Target, septicolysin, a bacterial protein: MKLAEALNLRADLNKRISQLRMRLLSNAKVQENDVPAEDPEDLITELNQCLIEFEEIIGRINTTNCKTFYNDMSITELLAKRDAMALKASILRDFLVSASEKIDRYSNKEIRILSTVDVRKFQIEVDKISKELRQLDTKLQELNWTTELL

Starting binder, a nanobody: QVQLQESGGGLVQAGGSLRLSCTVSGRTSDNYALGWFRQAAGKGREFVAAMFWISGATYHTDSVKGRFTISKDSAKNTMYLQMNSLKPEDTAVYYCAHAELNGFQFGKGDFENWGQGTQVTVSS

The two are predicted to dock like this:
Amino acid sequence: MKLAEALNLRADLNKRISQLRMRLLSNAKVQENDVPAEDPEDLITELNQCLIEFEEIIGRINTTNCKTFYNDMSITELLAKRDAMALKASILRDFLVSASEKIDRYSNKEIRILSTVDVRKFQIEVDKISKELRQLDTKLQELNWTTELL
Amino acid sequence: QVQLQESGGGLVQAGGSLRLSCTVSGRTSDNYALGWFRQAAGKGREFVAAMFWISGATYHTDSVKGRFTISKDSAKNTMYLQMNSLKPEDTAVYYCAHAELNGFQFGKGDFENWGQGTQVTVSS
Repeated sequence: MKLAEALNLRADLNKRISQLRMRLLSNAKVQENDVPAEDPEDLITELNQCLIEFEEIIGRINTTNCKTFYNDMSITELLAKRDAMALKASILRDFLVSASEKIDRYSNKEIRILSTVDVRKFQIEVDKISKELRQLDTKLQELNWTTELL
Repeated sequence: QVQLQESGGGLVQAGGSLRLSCTVSGRTSDNYALGWFRQAAGKGREFVAAMFWISGATYHTDSVKGRFTISKDSAKNTMYLQMNSLKPEDTAVYYCAHAELNGFQFGKGDFENWGQGTQVTVSS
């Protein structure tokens, strides 16, 4: 199966496990002389089966990520790079907003509030990071569909 | 708690256009994906398009490629779906969805937080 199909199976198993949790809670108690709508022992058996499949698919996804490379970086390393670049882009964008707003402000104490940085230079840097991140996001989605699950 | 609010649905004639909006609030991180899904009467929920929020990377299902365009306004925390050349087959409730990306290898089945939906009706 493709890596993307394995990710979908992981999501489906998460949903089934969540539904089994709710079904178990709904069948934990009954009125005197009544029986639960579903047998909790049967639900626990199904839950255990889902958890075995869940453990296996996560293990195979992680193994595949560590052994699949693009430009000498594993998918695991590319995901880490994506998250770090995303955080940097977010922080620098917030910084540029703050630096730009302070240029337009004047305090009641007649002291000018000035930007500490060249806003144009940093905007170019943010645009560069955003472009690289977009290329990385696109490539990671392509790898999900072209990589065989190990 | 992430909250999503869709708007812009309505009735339109075939060949017409609509623009849907999805506004995001109540988040802790900017590193997420937003998606558009639709559900026609008697059918399952179908993926339409998605965007990685920070990078702006997008992807679409084949049936809407070239007709629908996803975009954003970062200042308003709003994603848009521009729907052109609408067909009766596009009639559905359209849902916005959110998925966290940090520390996570994202697949389209991983959208968890959903809006209430907005009805799009395309008359022949």

The site is helical. The binder's CDR1 loop meets target Asp83, Ala86 and Ser90, while CDR2 lies against Leu133, Arg134, Asp137 and Gln141. CDR3 reaches target residues including Leu7, Arg10, Leu79 and Arg82. Numbering runs sequentially along each chain, with no antibody scheme. All structures and binding effects here are a model's predictions, not measurements.

The first round makes the replacement I54W in CDR2, where the binder's isoleucine rests against target Ala86 and Leu133. Due to I54W, the predicted interaction is undermined. Tryptophan keeps Leu133 and reaches Ser90 and Arg93 but loses Ala86, suggesting that the broad ring fits this hydrophobic patch less well.

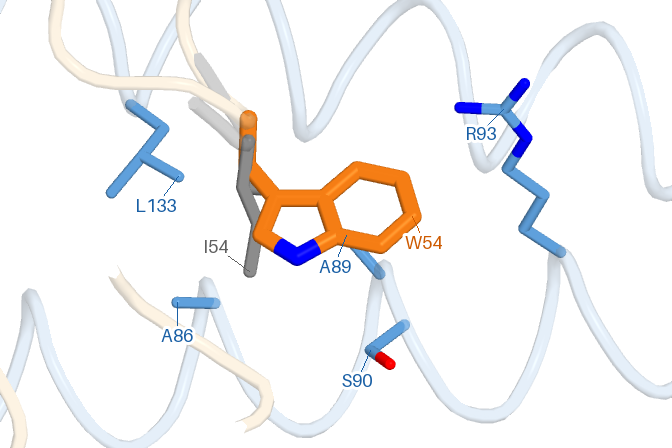
I54W, with the old side chain gray, the new one orange, and target residues including Ala86, Ser90, Arg93 and Leu133 blue. Each close-up shows one of several predicted models, with close polar atoms joined by dashes; the discussion ignores those that don't recur across predictions.

Next, I54S changes the same isoleucine, together with G109L at a CDR3 glycine that grazes target Asn8, Ala11 and Lys15. The model suggests that the pair greatly loosens binding, and it cannot place the nanobody reliably. Serine may give up hydrophobic packing, or leucine may crowd the target, but the two effects cannot be separated.

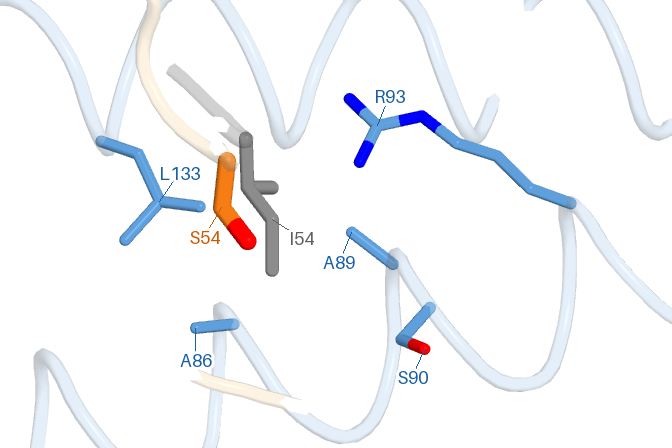
I54S beside target Ala86, Arg93 and Leu133.

G56Q replaces a CDR2 glycine that only brushes target Arg134. Compared with the parent sequence, meaning the best design so far, it is predicted to preserve affinity. Glutamine hardly reaches Arg134 either. Binder Ser55 and Tyr59 pick up contacts with target Asp137, to no clear benefit, and the parent stays.

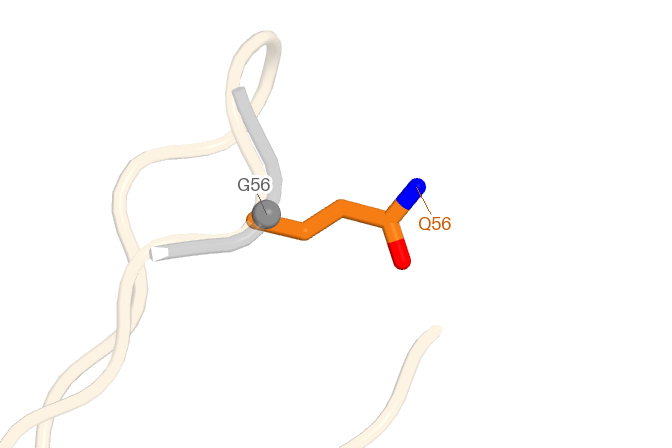
G56Q, with no target residue close enough to draw.

The following round pairs D30T with Q105Y. Binder Asp30 hydrogen-bonds to target Ser90, near the like-charged Asp94. Binder Gln105 packs against Leu7 and Leu79, and hydrogen-bonds to Asn65, Asn144 and, through a backbone contact, Arg10. The model says the pair severely weakens the interface, leaving no trustworthy pose. Tyrosine may be too bulky for glutamine's niche, though D30T could also be responsible.

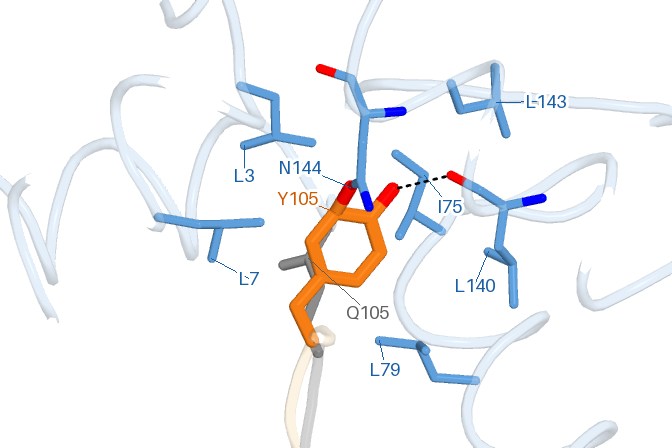
Q105Y among target Leu7, Ile75, Leu79 and Asn144.

Y59F removes the hydroxyl from a CDR2 tyrosine that has little contact with target Gln141. This variant is predicted to bind better and becomes the parent sequence. Phenylalanine packs against Gln141, and binder Ile54 gains a backbone hydrogen bond with Arg93. Without a hydroxyl to accommodate, the ring may settle closer to the helix.

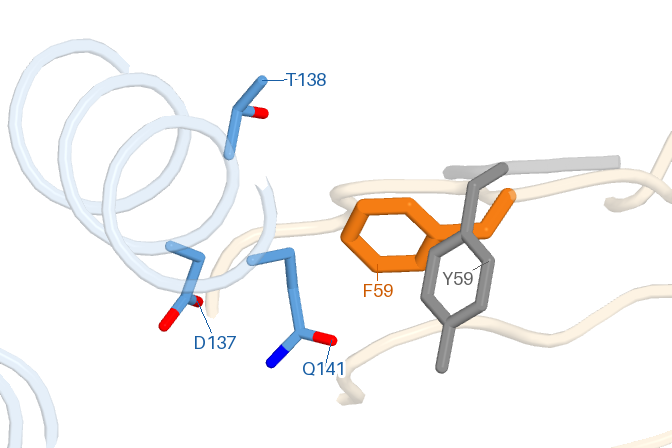
Y59F near target Asp137, Thr138 and Gln141.

I54Y returns to the isoleucine, which now has that Arg93 bond as well as its packing on Ala86 and Leu133. With I54Y in place, the modeled target is engaged far worse than by the parent, and no dependable pose emerges. As with tryptophan, an aromatic ring seems a poor match for this spot.

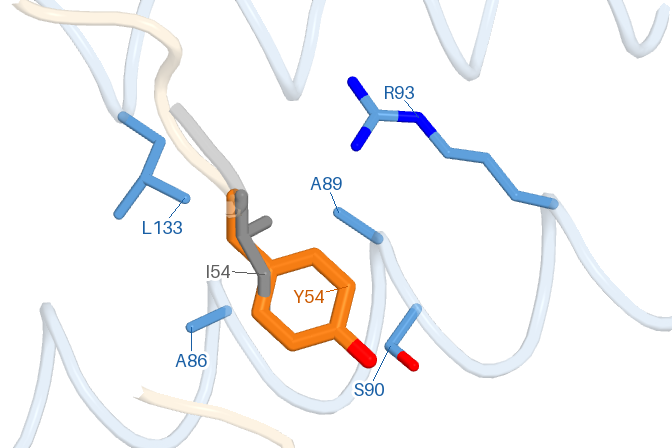
I54Y laid onto the parent's pose, beside target Ala86, Arg93 and Leu133.

L101V shortens a CDR3 leucine that makes a backbone hydrogen bond with target Arg82. The predicted interaction is essentially undisturbed, and Leu101 stays. Valine keeps the bond and packs on Arg82. Elsewhere, binder Ala57 gains contact with Arg134, while Phe106 loses its bond with Gln141. A backbone contact plausibly tolerates either side chain.

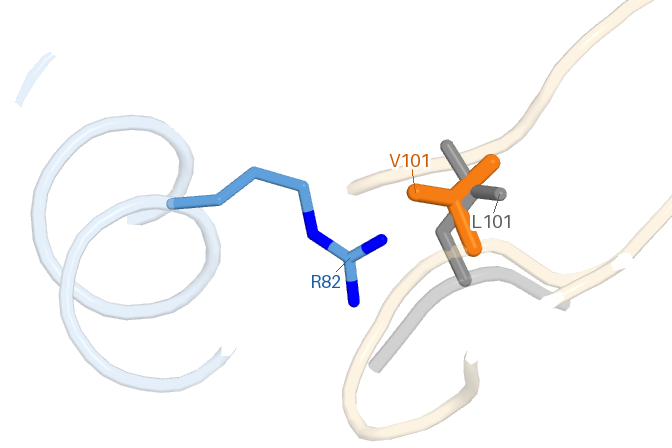
L101V next to target Arg82.

I54W now comes with G109A. The isoleucine contacts target Ala86, Leu133 and Arg93, and the glycine skims Asn8 and Ala11. The model suggests much looser binding and finds no convincing placement. Tryptophan was already unfavorable alone, but on an earlier parent, so alanine's share of the loss is unclear.

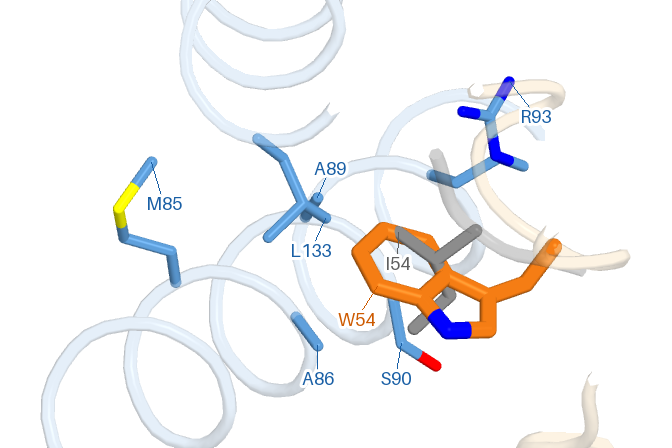
I54W with target Met85, Ala86, Arg93 and Leu133.

F106T replaces a CDR3 phenylalanine whose contact is a backbone hydrogen bond with target Gln141. It is predicted to enhance affinity and joins Y59F in the parent sequence. Threonine retains the bond, binder Phe59 adds packing on Thr138, and Gly109 forms a backbone hydrogen bond with Asn8. The benefit may come from these adjustments elsewhere.

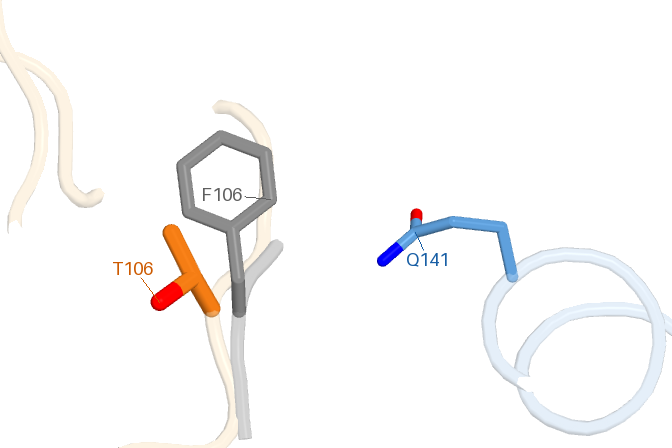
F106T beside target Gln141.

T106W then puts a large ring in place of that threonine, still bonded to target Gln141. The model says this weakens the interface, so threonine stays. Tryptophan keeps the bond and packs on Gln141, but the link between binder Gly109 and target Asn8 disappears. Binder Asp30 regains a Ser90 bond that had lapsed, along with its unfavorable proximity to Asp94. These costs may outweigh the added packing.

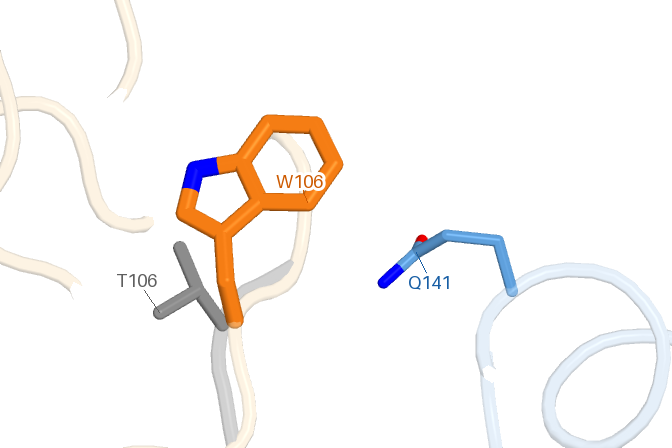
T106W against target Gln141.

A99V changes a CDR3 alanine with no lasting target contact. The variant is predicted to bind about the same and is not kept. Valine makes no steady contact either. Binder Asp30 and Asn31 bond to Ser90 and Asp83, perhaps offset by Asp30 nearing Asp94 and Thr106 losing its Gln141 bond.

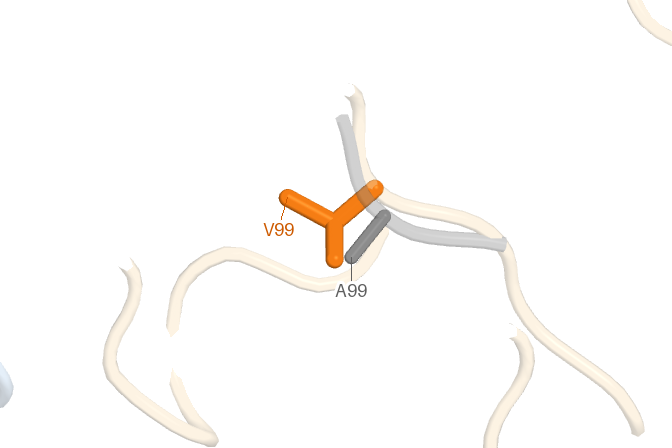
A99V, with no target residue within drawing range.

S55V replaces a CDR2 serine that nestles against target Leu133, Arg134 and Asp137, with a hydrogen bond to Asp137 and a backbone one to Arg134. With valine in place, predicted engagement is far worse, and the model settles on no reliable pose. Valine has no hydroxyl to offer the aspartate, and its branched side chain probably crowds this snug position.

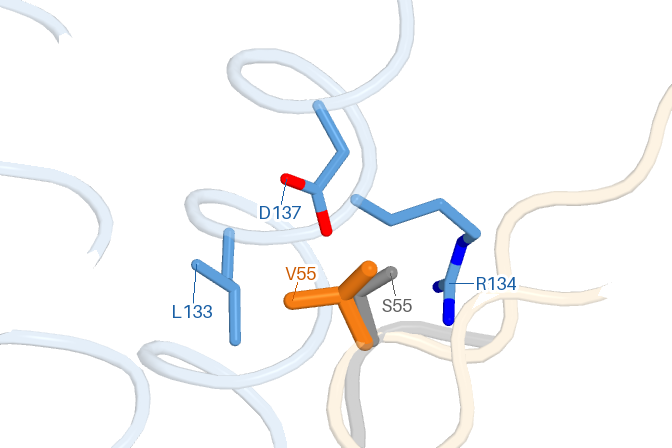
S55V laid onto the parent's pose, beside target Leu133, Arg134 and Asp137.

Another round combines A57Q and Q105M. Binder Ala57 rests on target Arg134, while Gln105 sits against Leu7 and Leu79 and bonds with Arg10, Asn65 and Asn144. Due to the pair, the predicted interaction is badly undermined, with no credible pose. Methionine cannot reproduce glutamine's amide hydrogen bonds, but a longer residue at 57 could also be at fault.

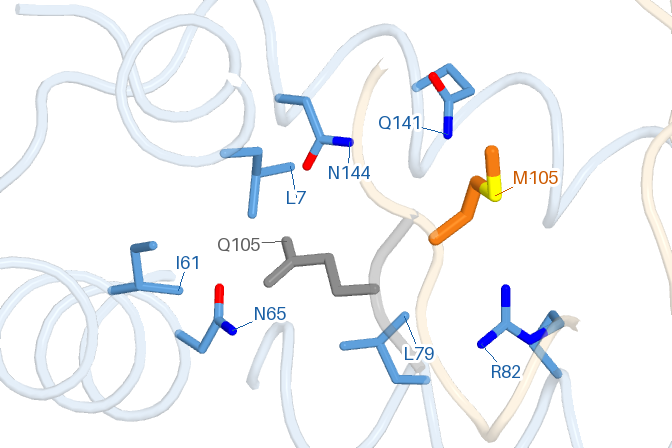
Q105M laid onto the parent's pose, among target Leu7, Asn65, Leu79 and Asn144.

G56E puts a negative charge at the glycine on the fringe of target Arg134. The modeled complex suggests no real change in binding, and glycine stays. Glutamate could in principle pair with the arginine, but like glutamine it makes only glancing contact, so this position probably lies outside the working interface.

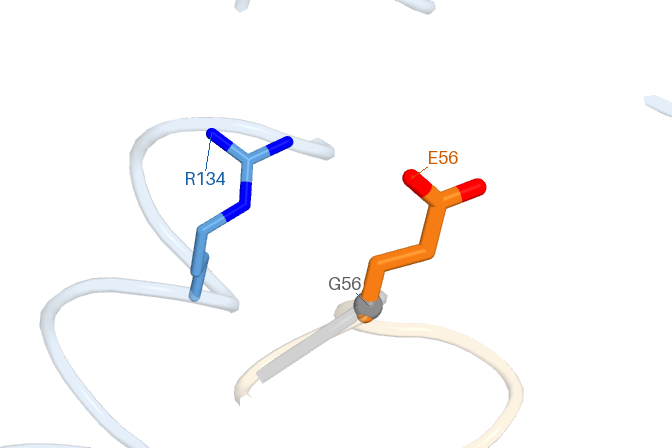
G56E near target Arg134.

F52V is paired with T106W. Binder Phe52 in CDR2 packs against target Asp137 and Gln141, and Thr106 has its backbone bond with Gln141. Together they are predicted to enhance affinity, and both are kept. Val52 touches only Asp137, while Trp106 keeps the bond and packs on Gln141. Binder Asp30 and Asn31 bond to Ser90 and Asp83, and Gly109 loses its Asn8 bond.

Because T106W alone fared worse on the same parent, F52V makes the difference in this pairing. Shrinking residue 52 may leave tryptophan room around Gln141, although F52V is never tested by itself.

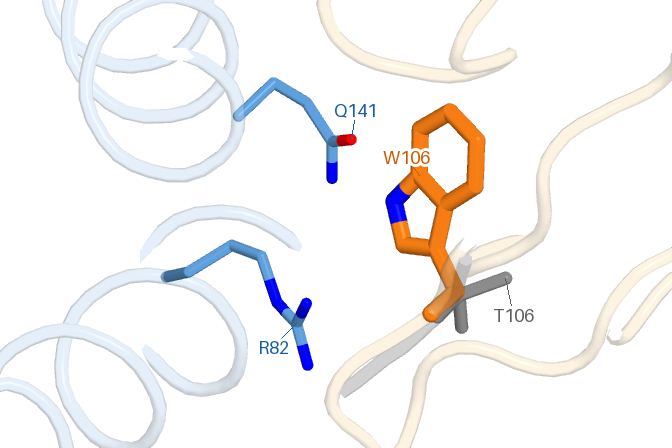
T106W with target Arg82 and Gln141.

That design is the best overall. It differs from the start by F52V, Y59F and F106W, and is predicted to bind far better, with a confidently modeled interface.

Its sequence is: QVQLQESGGGLVQAGGSLRLSCTVSGRTSDNYALGWFRQAAGKGREFVAAMVWISGATFHTDSVKGRFTISKDSAKNTMYLQMNSLKPEDTAVYYCAHAELNGFQWGKGDFENWGQGTQVTVSS

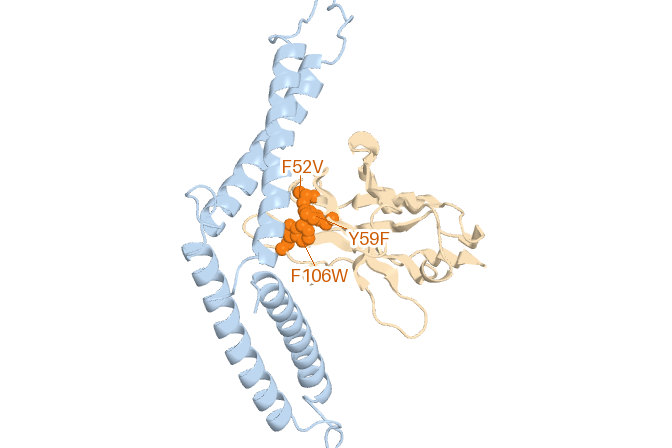
The whole final complex, with the target pale blue, the binder pale orange and side chains that differ from the start as orange spheres.

Against this target, the predictions favor a medium-sized aliphatic residue at binder position 54, with isoleucine covering Ala86 and Leu133, and a small hydrogen-bonding serine at 55, facing Asp137. Around target Gln141 they favor phenylalanine at 59, and tryptophan at 106 when valine occupies 52. With phenylalanine at 52, threonine does better at 106.

The modeled interface also rests on binder Asp30 and Asn31 bonding to Ser90 and Asp83, backbone bonds from positions 101, 103 and 104 to Arg82 and Asp83, and a salt bridge from Asp110 to Arg10. Gln105, which combines packing with polar bonds, and Gly109 look worth keeping, though both were changed only in pairs. Positions 56, 99 and 101 tolerate the replacements tried without gain. The predictions argue against aromatic rings at 54, valine at 55, and pairing tryptophan at 106 with phenylalanine at 52.